# Designing a minibinder against 4-oxalocrotonate tautomerase

A valine sits on a helix of the bacterial enzyme 4-oxalocrotonate tautomerase, and side chains from two helices of an 89-residue minibinder gather around it. The rest of this target site mixes alanines and other valines with polar and acidic residues.

Target sequence: MPTYTVRTSTGRLGPDARASLAHAITSAHTVATGAPGFFAQVVFEEVDTDRHFVGGTPIADELVFVHGQIRAGRTPEQKVALLDALSGVVREVLGVPRRTVWVYLVDLPPADMIEYGYVLPAAGEEAEWLASLDDDTRSYLAPD

Starting binder sequence: GYAAMLRTLTRLLAEVYAPIAILMQIPGAKGLAREYERVFQRLFRMLQEYRETRDPELGRRILRESREAKRELREAIAEARREAAEAAQ

Folding the sequences together gives this model.
Amino acid sequence: MPTYTVRTSTGRLGPDARASLAHAITSAHTVATGAPGFFAQVVFEEVDTDRHFVGGTPIADELVFVHGQIRAGRTPEQKVALLDALSGVVREVLGVPRRTVWVYLVDLPPADMIEYGYVLPAAGEEAEWLASLDDDTRSYLAPD
Amino acid sequence: GYAAMLRTLTRLLAEVYAPIAILMQIPGAKGLAREYERVFQRLFRMLQEYRETRDPELGRRILRESREAKRELREAIAEARREAAEAAQ
């Protein structure tokens, strides 16, 4: 139920690195929030380095930006833990310096979100929500 | 304190999963990655218990075992990469 957009420089990640990072980000979300990981979407974007500026000047180091859109209702402590976990898994998977990893979290009211055609539940109500879906959708989302 | 330890354990356990995710992508290493997923799941259950009990000894145990798993996984990745590189020659 979160969406994490990962922006890197063009060509920085190969298919294996993207797969590893998608798994690791999904797990970081699950560890920090307790929410099931099969709801997490991870999307990769690229930006040419000559289009990337900080403080009005071209970046000195390539940056990795994780933009997390998550359901509102997490405590400040959970969000700090999630920020730490996301930063940690990016650094571990990619072997990049701490200073090059940026992570933003944006809370969204679940009532303002639709996934798989259904308005999302409050945090902690995922099992009931999954049970309420049509059979085809539920089978598609159910873990093996 | 409890809050600082919980934050550390959460980050560390997420970091344990990162090398498992790497290992999954290495030819011939999926079986080993599955073994460490079981280790990860056990540690995750211990973390949930720590959230409920706040037992400092449990927190220290999770810390030790997570650090050990992470070290073992780094070694496993290095070995799996060498084996995959040799098989590709």

That valine is the target's Val31. The binder's first helix runs across the site, its second adds contacts at Val31, and its third forms salt bridges with the target's Glu92.

Nothing here has been tested at the bench: all structures and effects on binding are a model's predictions. Each trial makes one mutation in the parent, meaning the best binder so far, and is judged against it.

## The first helix and its neighbour

Problem: The binder's Ala21 rests against target Ser20 and hydrogen-bonds to it through the backbone. What happens with leucine in place of Ala21?

Solution: The mutation is predicted to be strongly deleterious. The model no longer places the binder with confidence, so there are no new contacts to inspect. A likely reason is that the chains approach too closely here for leucine's branched side chain.

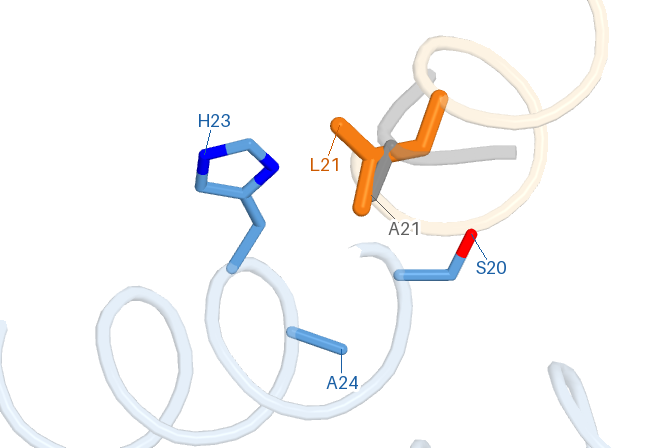
Leucine (orange) in place of the binder's Ala21 (gray), with target Ser20, His23 and Ala24 in blue. Throughout, dashed lines are the polar contacts of just the one model drawn; the text goes by what most predictions agree on, which may be fewer bonds.

Problem: Arg11, on the binder's first helix, lies against target Asp84. How does methionine in place of Arg11 fare?

Solution: A large deleterious effect is predicted. Methionine still touches target Asp84, but the binder's Arg7 stops packing against that residue, and its Gln25 leaves target Ala19. Arginine's positive charge probably matters beside the aspartate, even without a salt bridge of its own.

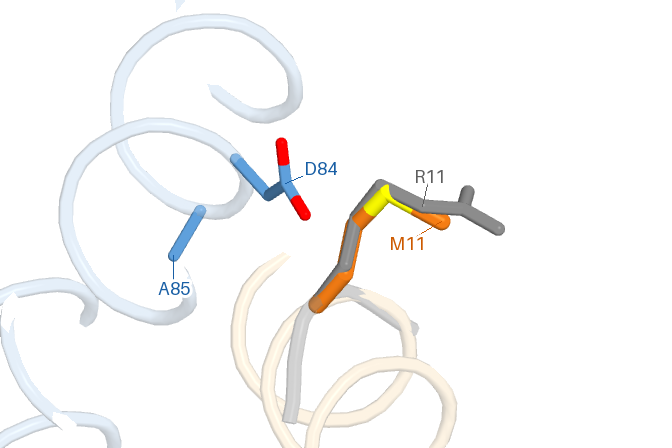
Methionine in place of Arg11, with target Asp84 and Ala85.

Problem: Further along the same helix, Ile22 meets target Val93. What is the effect of tyrosine in place of Ile22?

Solution: It is predicted to be severely deleterious. The parent pairs two branched hydrocarbon side chains here, whereas the mutant yields no reliable complex. A long ring with a polar tip may fit poorly in the space that isoleucine occupies.

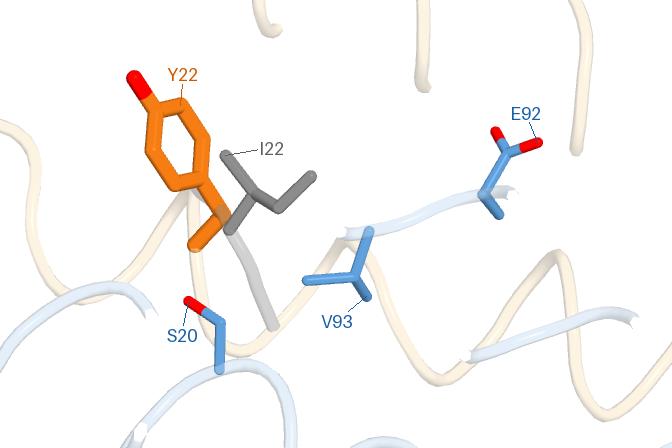
Tyrosine in place of Ile22, with target Ser20, Glu92 and Val93.

Problem: Leu47, on the binder's second helix, only grazes target Val31. What follows from tyrosine in place of Leu47?

Solution: The prediction is strongly deleterious. Tyrosine does pack against the valine, but the first helix's contacts shift. They gain target His23, Ala24 and Ala81 as partners for binder Ala21, Ala18 and Arg7, while losing some packing at target Asp84, Ala85 and Glu92. Replacing leucine may disturb how the binder's helices sit together.

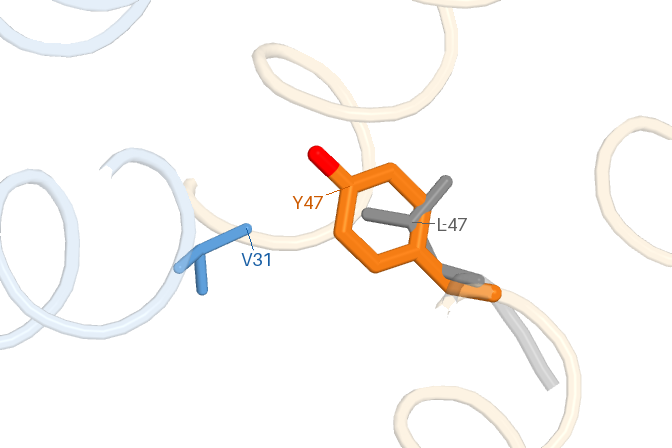
Tyrosine in place of Leu47, with target Val31.

Problem: Gln25, at the far end of the binder's first helix, touches target Asp16 and Ala19. What does tyrosine in place of Gln25 do?

Solution: This mutation is predicted to be strongly beneficial, and the mutant becomes the parent. Tyrosine keeps both contacts, extends to target Ser20 and His23, and hydrogen-bonds to the histidine. Its rigid ring probably covers this stretch of helix better than flexible glutamine, while still offering a polar group.

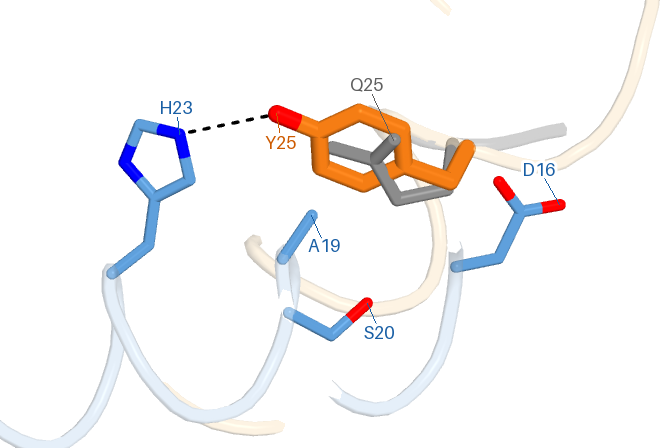
Tyrosine in place of Gln25, with target Asp16, Ala19, Ser20 and His23.

Problem: Midway along the first helix, the binder's Tyr17 lies across target His23 and Ser27. What about aspartate in place of Tyr17?

Solution: Aspartate is predicted to be highly deleterious, and no dependable binding arrangement emerges. A short, charged side chain presumably cannot cover the surface that the ring does, and it is costly to shield from water.

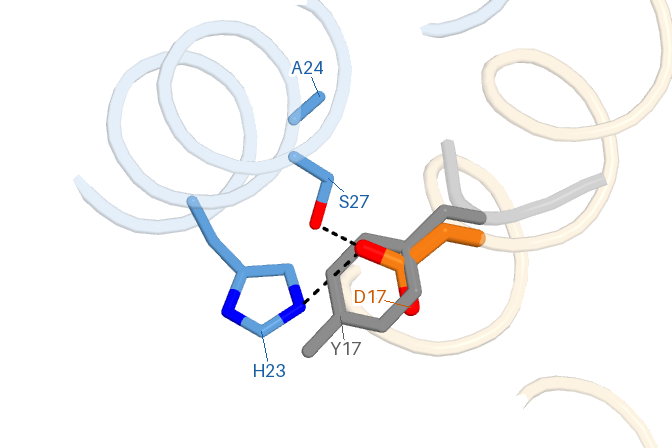
Aspartate in place of Tyr17, with target His23, Ala24 and Ser27.

Problem: Serine is small and polar. How does the binder respond to serine in place of Ile22?

Solution: The predicted effect is strongly deleterious. Where isoleucine gives a defined contact with target Val93, serine leaves the binder's whole placement uncertain. Together with the tyrosine trial, this suggests that position 22 needs a nonpolar side chain of moderate size.

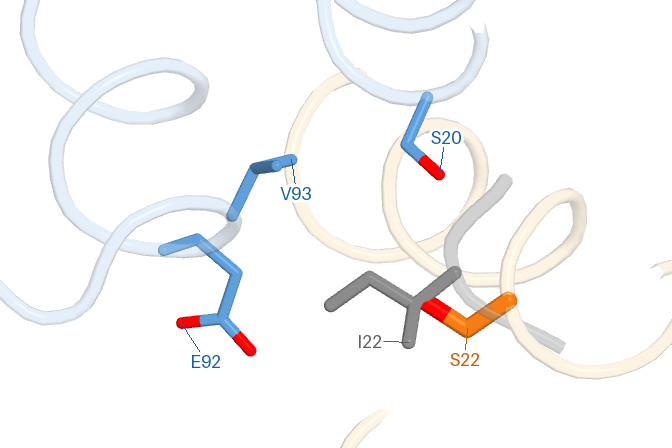
Serine in place of Ile22, with target Ser20, Glu92 and Val93.

## The edges of the interface

Problem: Leu6, early in the binder's first helix, has no consistent contact with the target. What comes of alanine in place of Leu6?

Solution: It is predicted to be beneficial, so Ala6 joins Tyr25 in the parent. Alanine makes no lasting target contact either, and the contacts do not explain the gain. An effect on the binder's own helix is possible.

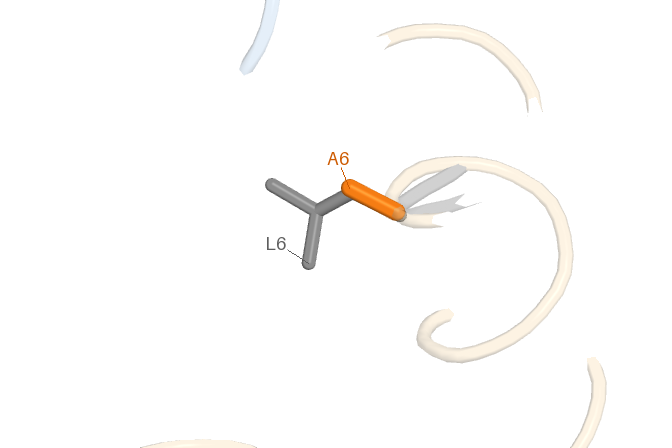
Alanine in place of Leu6, with no target residue near enough to draw.

Problem: Back on the second helix, what results from glutamate in place of Leu47?

Solution: A severely deleterious effect is predicted. Glutamate brushes target Val31 much as leucine does, but the binder's Arg51 loses its hydrogen bond to that valine's backbone. Both tyrosine and glutamate upset contacts elsewhere, which suggests that leucine's shape and nonpolar character help position other interface residues.

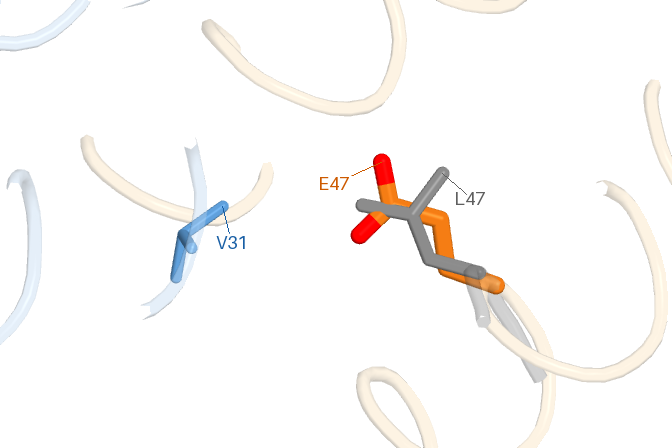
Glutamate in place of Leu47, with target Val31.

Problem: With Ala6 now in the parent, what happens with glutamine in place of Tyr25, restoring the starting residue?

Solution: The reversal is predicted to be strongly deleterious. Glutamine only skims the patch that tyrosine covers, and the hydrogen bond to target His23 disappears. The binder's Arg7 and Ala14 also lose their packing against target Val80 and Ala85, respectively. This supports the idea that the ring anchors the helix end.

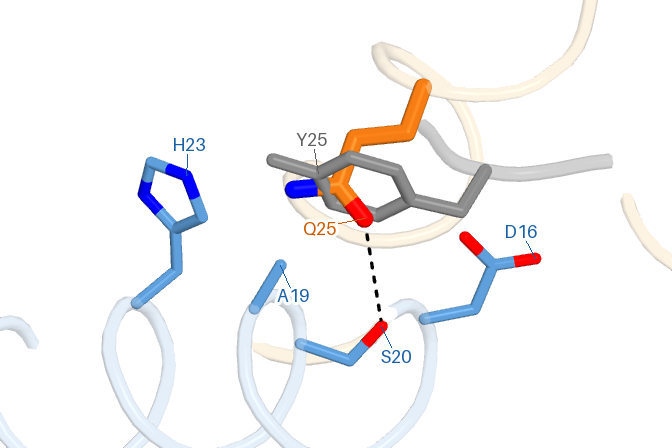
Glutamine in place of Tyr25, with target Asp16, Ala19, Ser20 and His23.

Problem: From the second helix, the binder's Arg51 hydrogen-bonds to the backbone of target Val31. How does tryptophan in place of Arg51 compare?

Solution: Tryptophan is predicted to be deleterious. It settles against target Val31 and Gly34 but gives up the hydrogen bond. The added packing apparently does not make up for arginine's long, polar reach to the backbone.

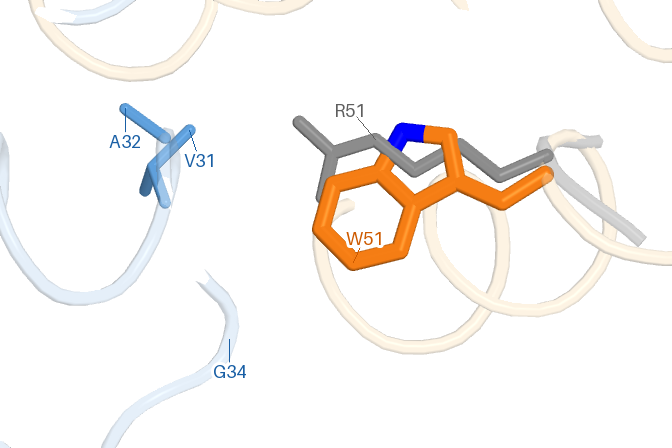
Tryptophan in place of Arg51, with target Val31, Ala32 and Gly34.

## Across the target's two helices

Problem: Beside target Ser20, what is the effect of serine in place of the binder's Ala21?

Solution: The mutation is predicted to be neutral, and the parent keeps alanine. Serine preserves the packing and backbone hydrogen bond, and adds a bond to the backbone of target Ser20. That bond may merely repay the cost of taking a hydroxyl out of water. Given the leucine result, small size seems to be what counts.

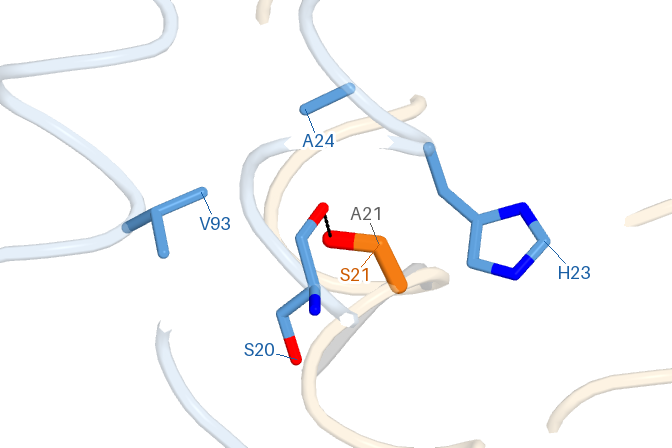
Serine in place of Ala21, with target Ser20, His23, Ala24 and Val93.

Problem: Phe40, on the binder's second helix, presses against target Val31. What does leucine in place of Phe40 bring?

Solution: Its predicted effect is highly deleterious. Leucine makes no sustained contact with the target. The binder's Leu13 also loses target Val31, and its Tyr25 stops packing against target His23. Being hydrophobic seems insufficient here without the reach and breadth of the ring.

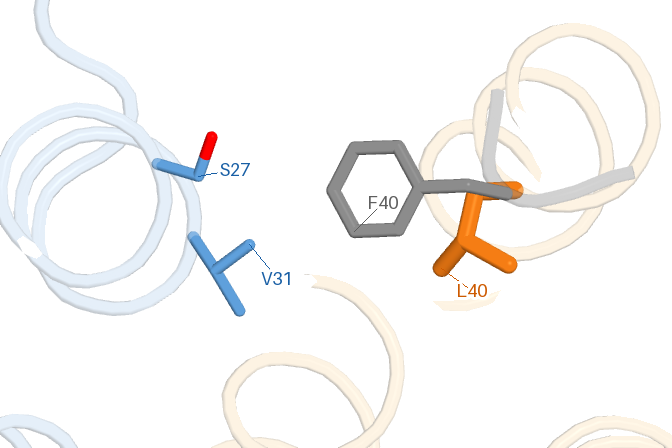
Leucine in place of Phe40, with target Ser27 and Val31.

Problem: Arg7, on the binder's first helix, lies against target Val80 and forms a salt bridge with target Asp84. What about tyrosine in place of Arg7?

Solution: This is predicted to be deleterious. Tyrosine touches both residues and target Ala81, but a hydrogen bond replaces the salt bridge. Elsewhere, binder Ala14 loses target Ala85, and binder Glu15 parts from target Glu92. As at position 11, positive charge near the aspartate appears valuable.

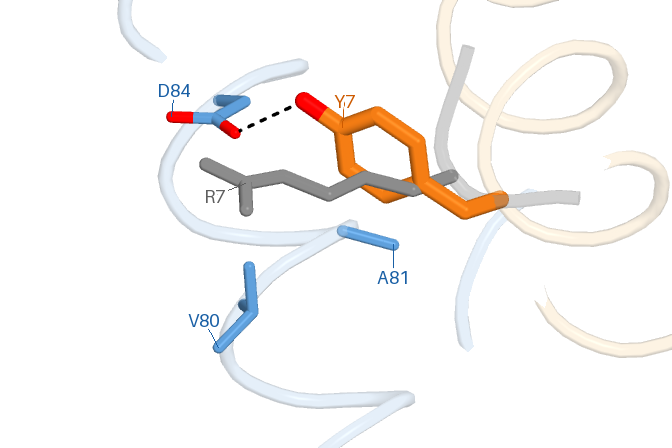
Tyrosine in place of Arg7, with target Val80, Ala81 and Asp84.

## Around the target's Glu92 and Val31

Problem: Pro19 sits within the binder's first helix and has no regular partner on the target. What follows from alanine in place of Pro19?

Solution: A beneficial effect is predicted, and the mutation is carried forward. The alanine only brushes target Glu92. Binder Arg11 gains target Ala85, while binder Leu13 and Glu15 lose packing against target Val31 and Glu92, respectively. These exchanges offer no clear explanation. Alanine may instead steady the helix by supplying the backbone hydrogen-bond donor that proline lacks.

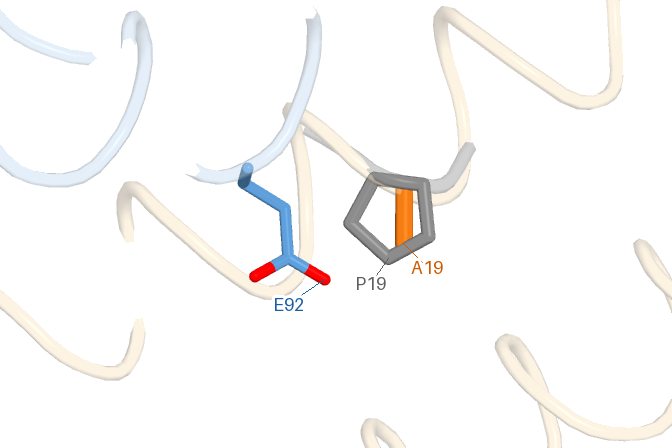
Alanine in place of Pro19, with target Glu92.

Problem: In the parent, Phe44 of the second helix covers target Thr30 and Val31. How does tyrosine in place of Phe44 fare?

Solution: The prediction is neutral, so phenylalanine stays. Tyrosine retains both contacts and adds a hydrogen bond to the backbone of target Thr30. The ring common to both residues probably does the useful work.

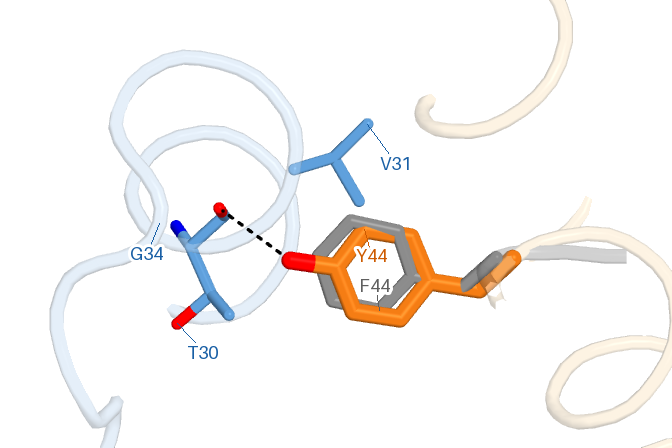
Tyrosine in place of Phe44, with target Thr30, Val31 and Gly34.

Problem: Lys70, on the binder's third helix, forms a salt bridge with target Glu92. What happens with asparagine in place of Lys70?

Solution: Asparagine is predicted to be deleterious. Shorter and uncharged, it makes no stable target contact, and binder Arg74 loses its own bridge to the glutamate. Binder Ile22 now touches that glutamate, but binder Arg11 and Glu15 lose target Ala85 and Gly88, respectively. The lysine may help hold the third helix close enough for both bridges to form.

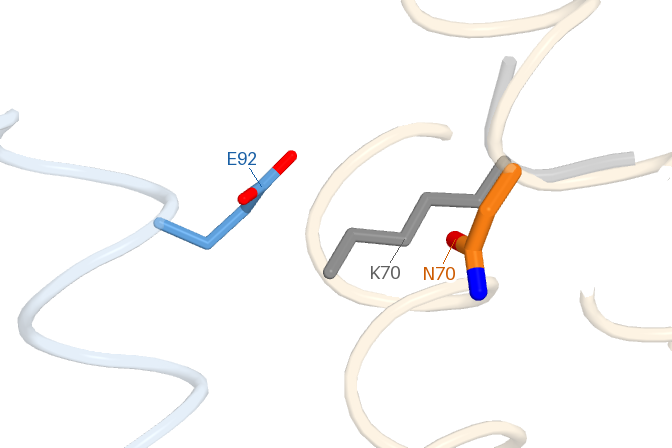
Asparagine in place of Lys70, with target Glu92.

Problem: Ala14, on the binder's first helix, faces target Ala28 and Ala85. What results from leucine in place of Ala14?

Solution: The mutation is predicted to be strongly deleterious. In the parent, a single methyl group nestles against both target helices, whereas with leucine the model finds no convincing complex. The larger side chain probably holds the surfaces apart.

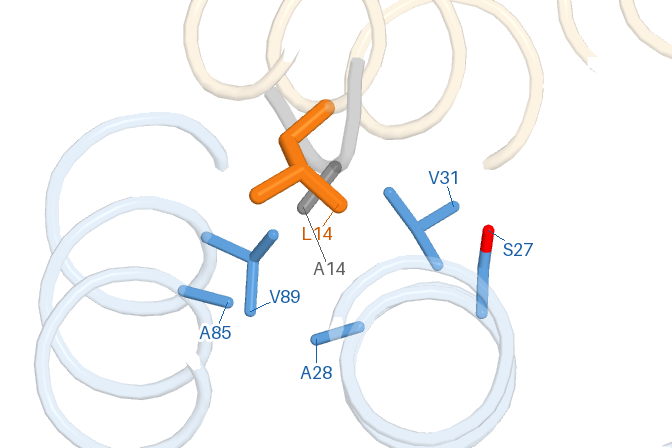
Leucine in place of Ala14, with target Ser27, Ala28, Val31, Ala85 and Val89.

## The interface as a whole

The best design carries alanine in place of Leu6, alanine in place of Pro19 and tyrosine in place of Gln25. Together, these mutations are predicted to be strongly beneficial relative to the start, and the interface is modelled with confidence.

Final binder sequence: GYAAMARTLTRLLAEVYAAIAILMYIPGAKGLAREYERVFQRLFRMLQEYRETRDPELGRRILRESREAKRELREAIAEARREAAEAAQ

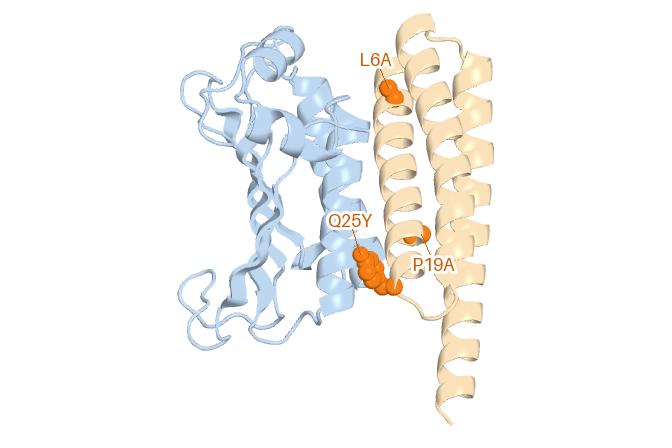
The final complex, with the target pale blue, the binder pale orange and the side chains that differ from the start as orange spheres.

Against this target, the predictions favor a closely fitting first helix. It needs small side chains at binder positions 14 and 21, a medium-sized hydrophobic one at 22, and tyrosines at 17 and 25 near target His23. Away from the main contacts, alanine is preferred to leucine at binder position 6 and to proline at 19.

Around target Val31, they favor aromatic rings at binder positions 40 and 44, a supporting leucine at 47, and an arginine at 51 to reach the backbone. Positive charges suit the acidic residues, with binder Arg7 and Arg11 beside target Asp84, and binder Lys70 and Arg74 beside target Glu92.

The predictions argue against adding bulk where the helices nearly meet, shrinking the contacting rings, or trading these positive charges for more packing. An extra hydrogen bond alone need not improve predicted binding.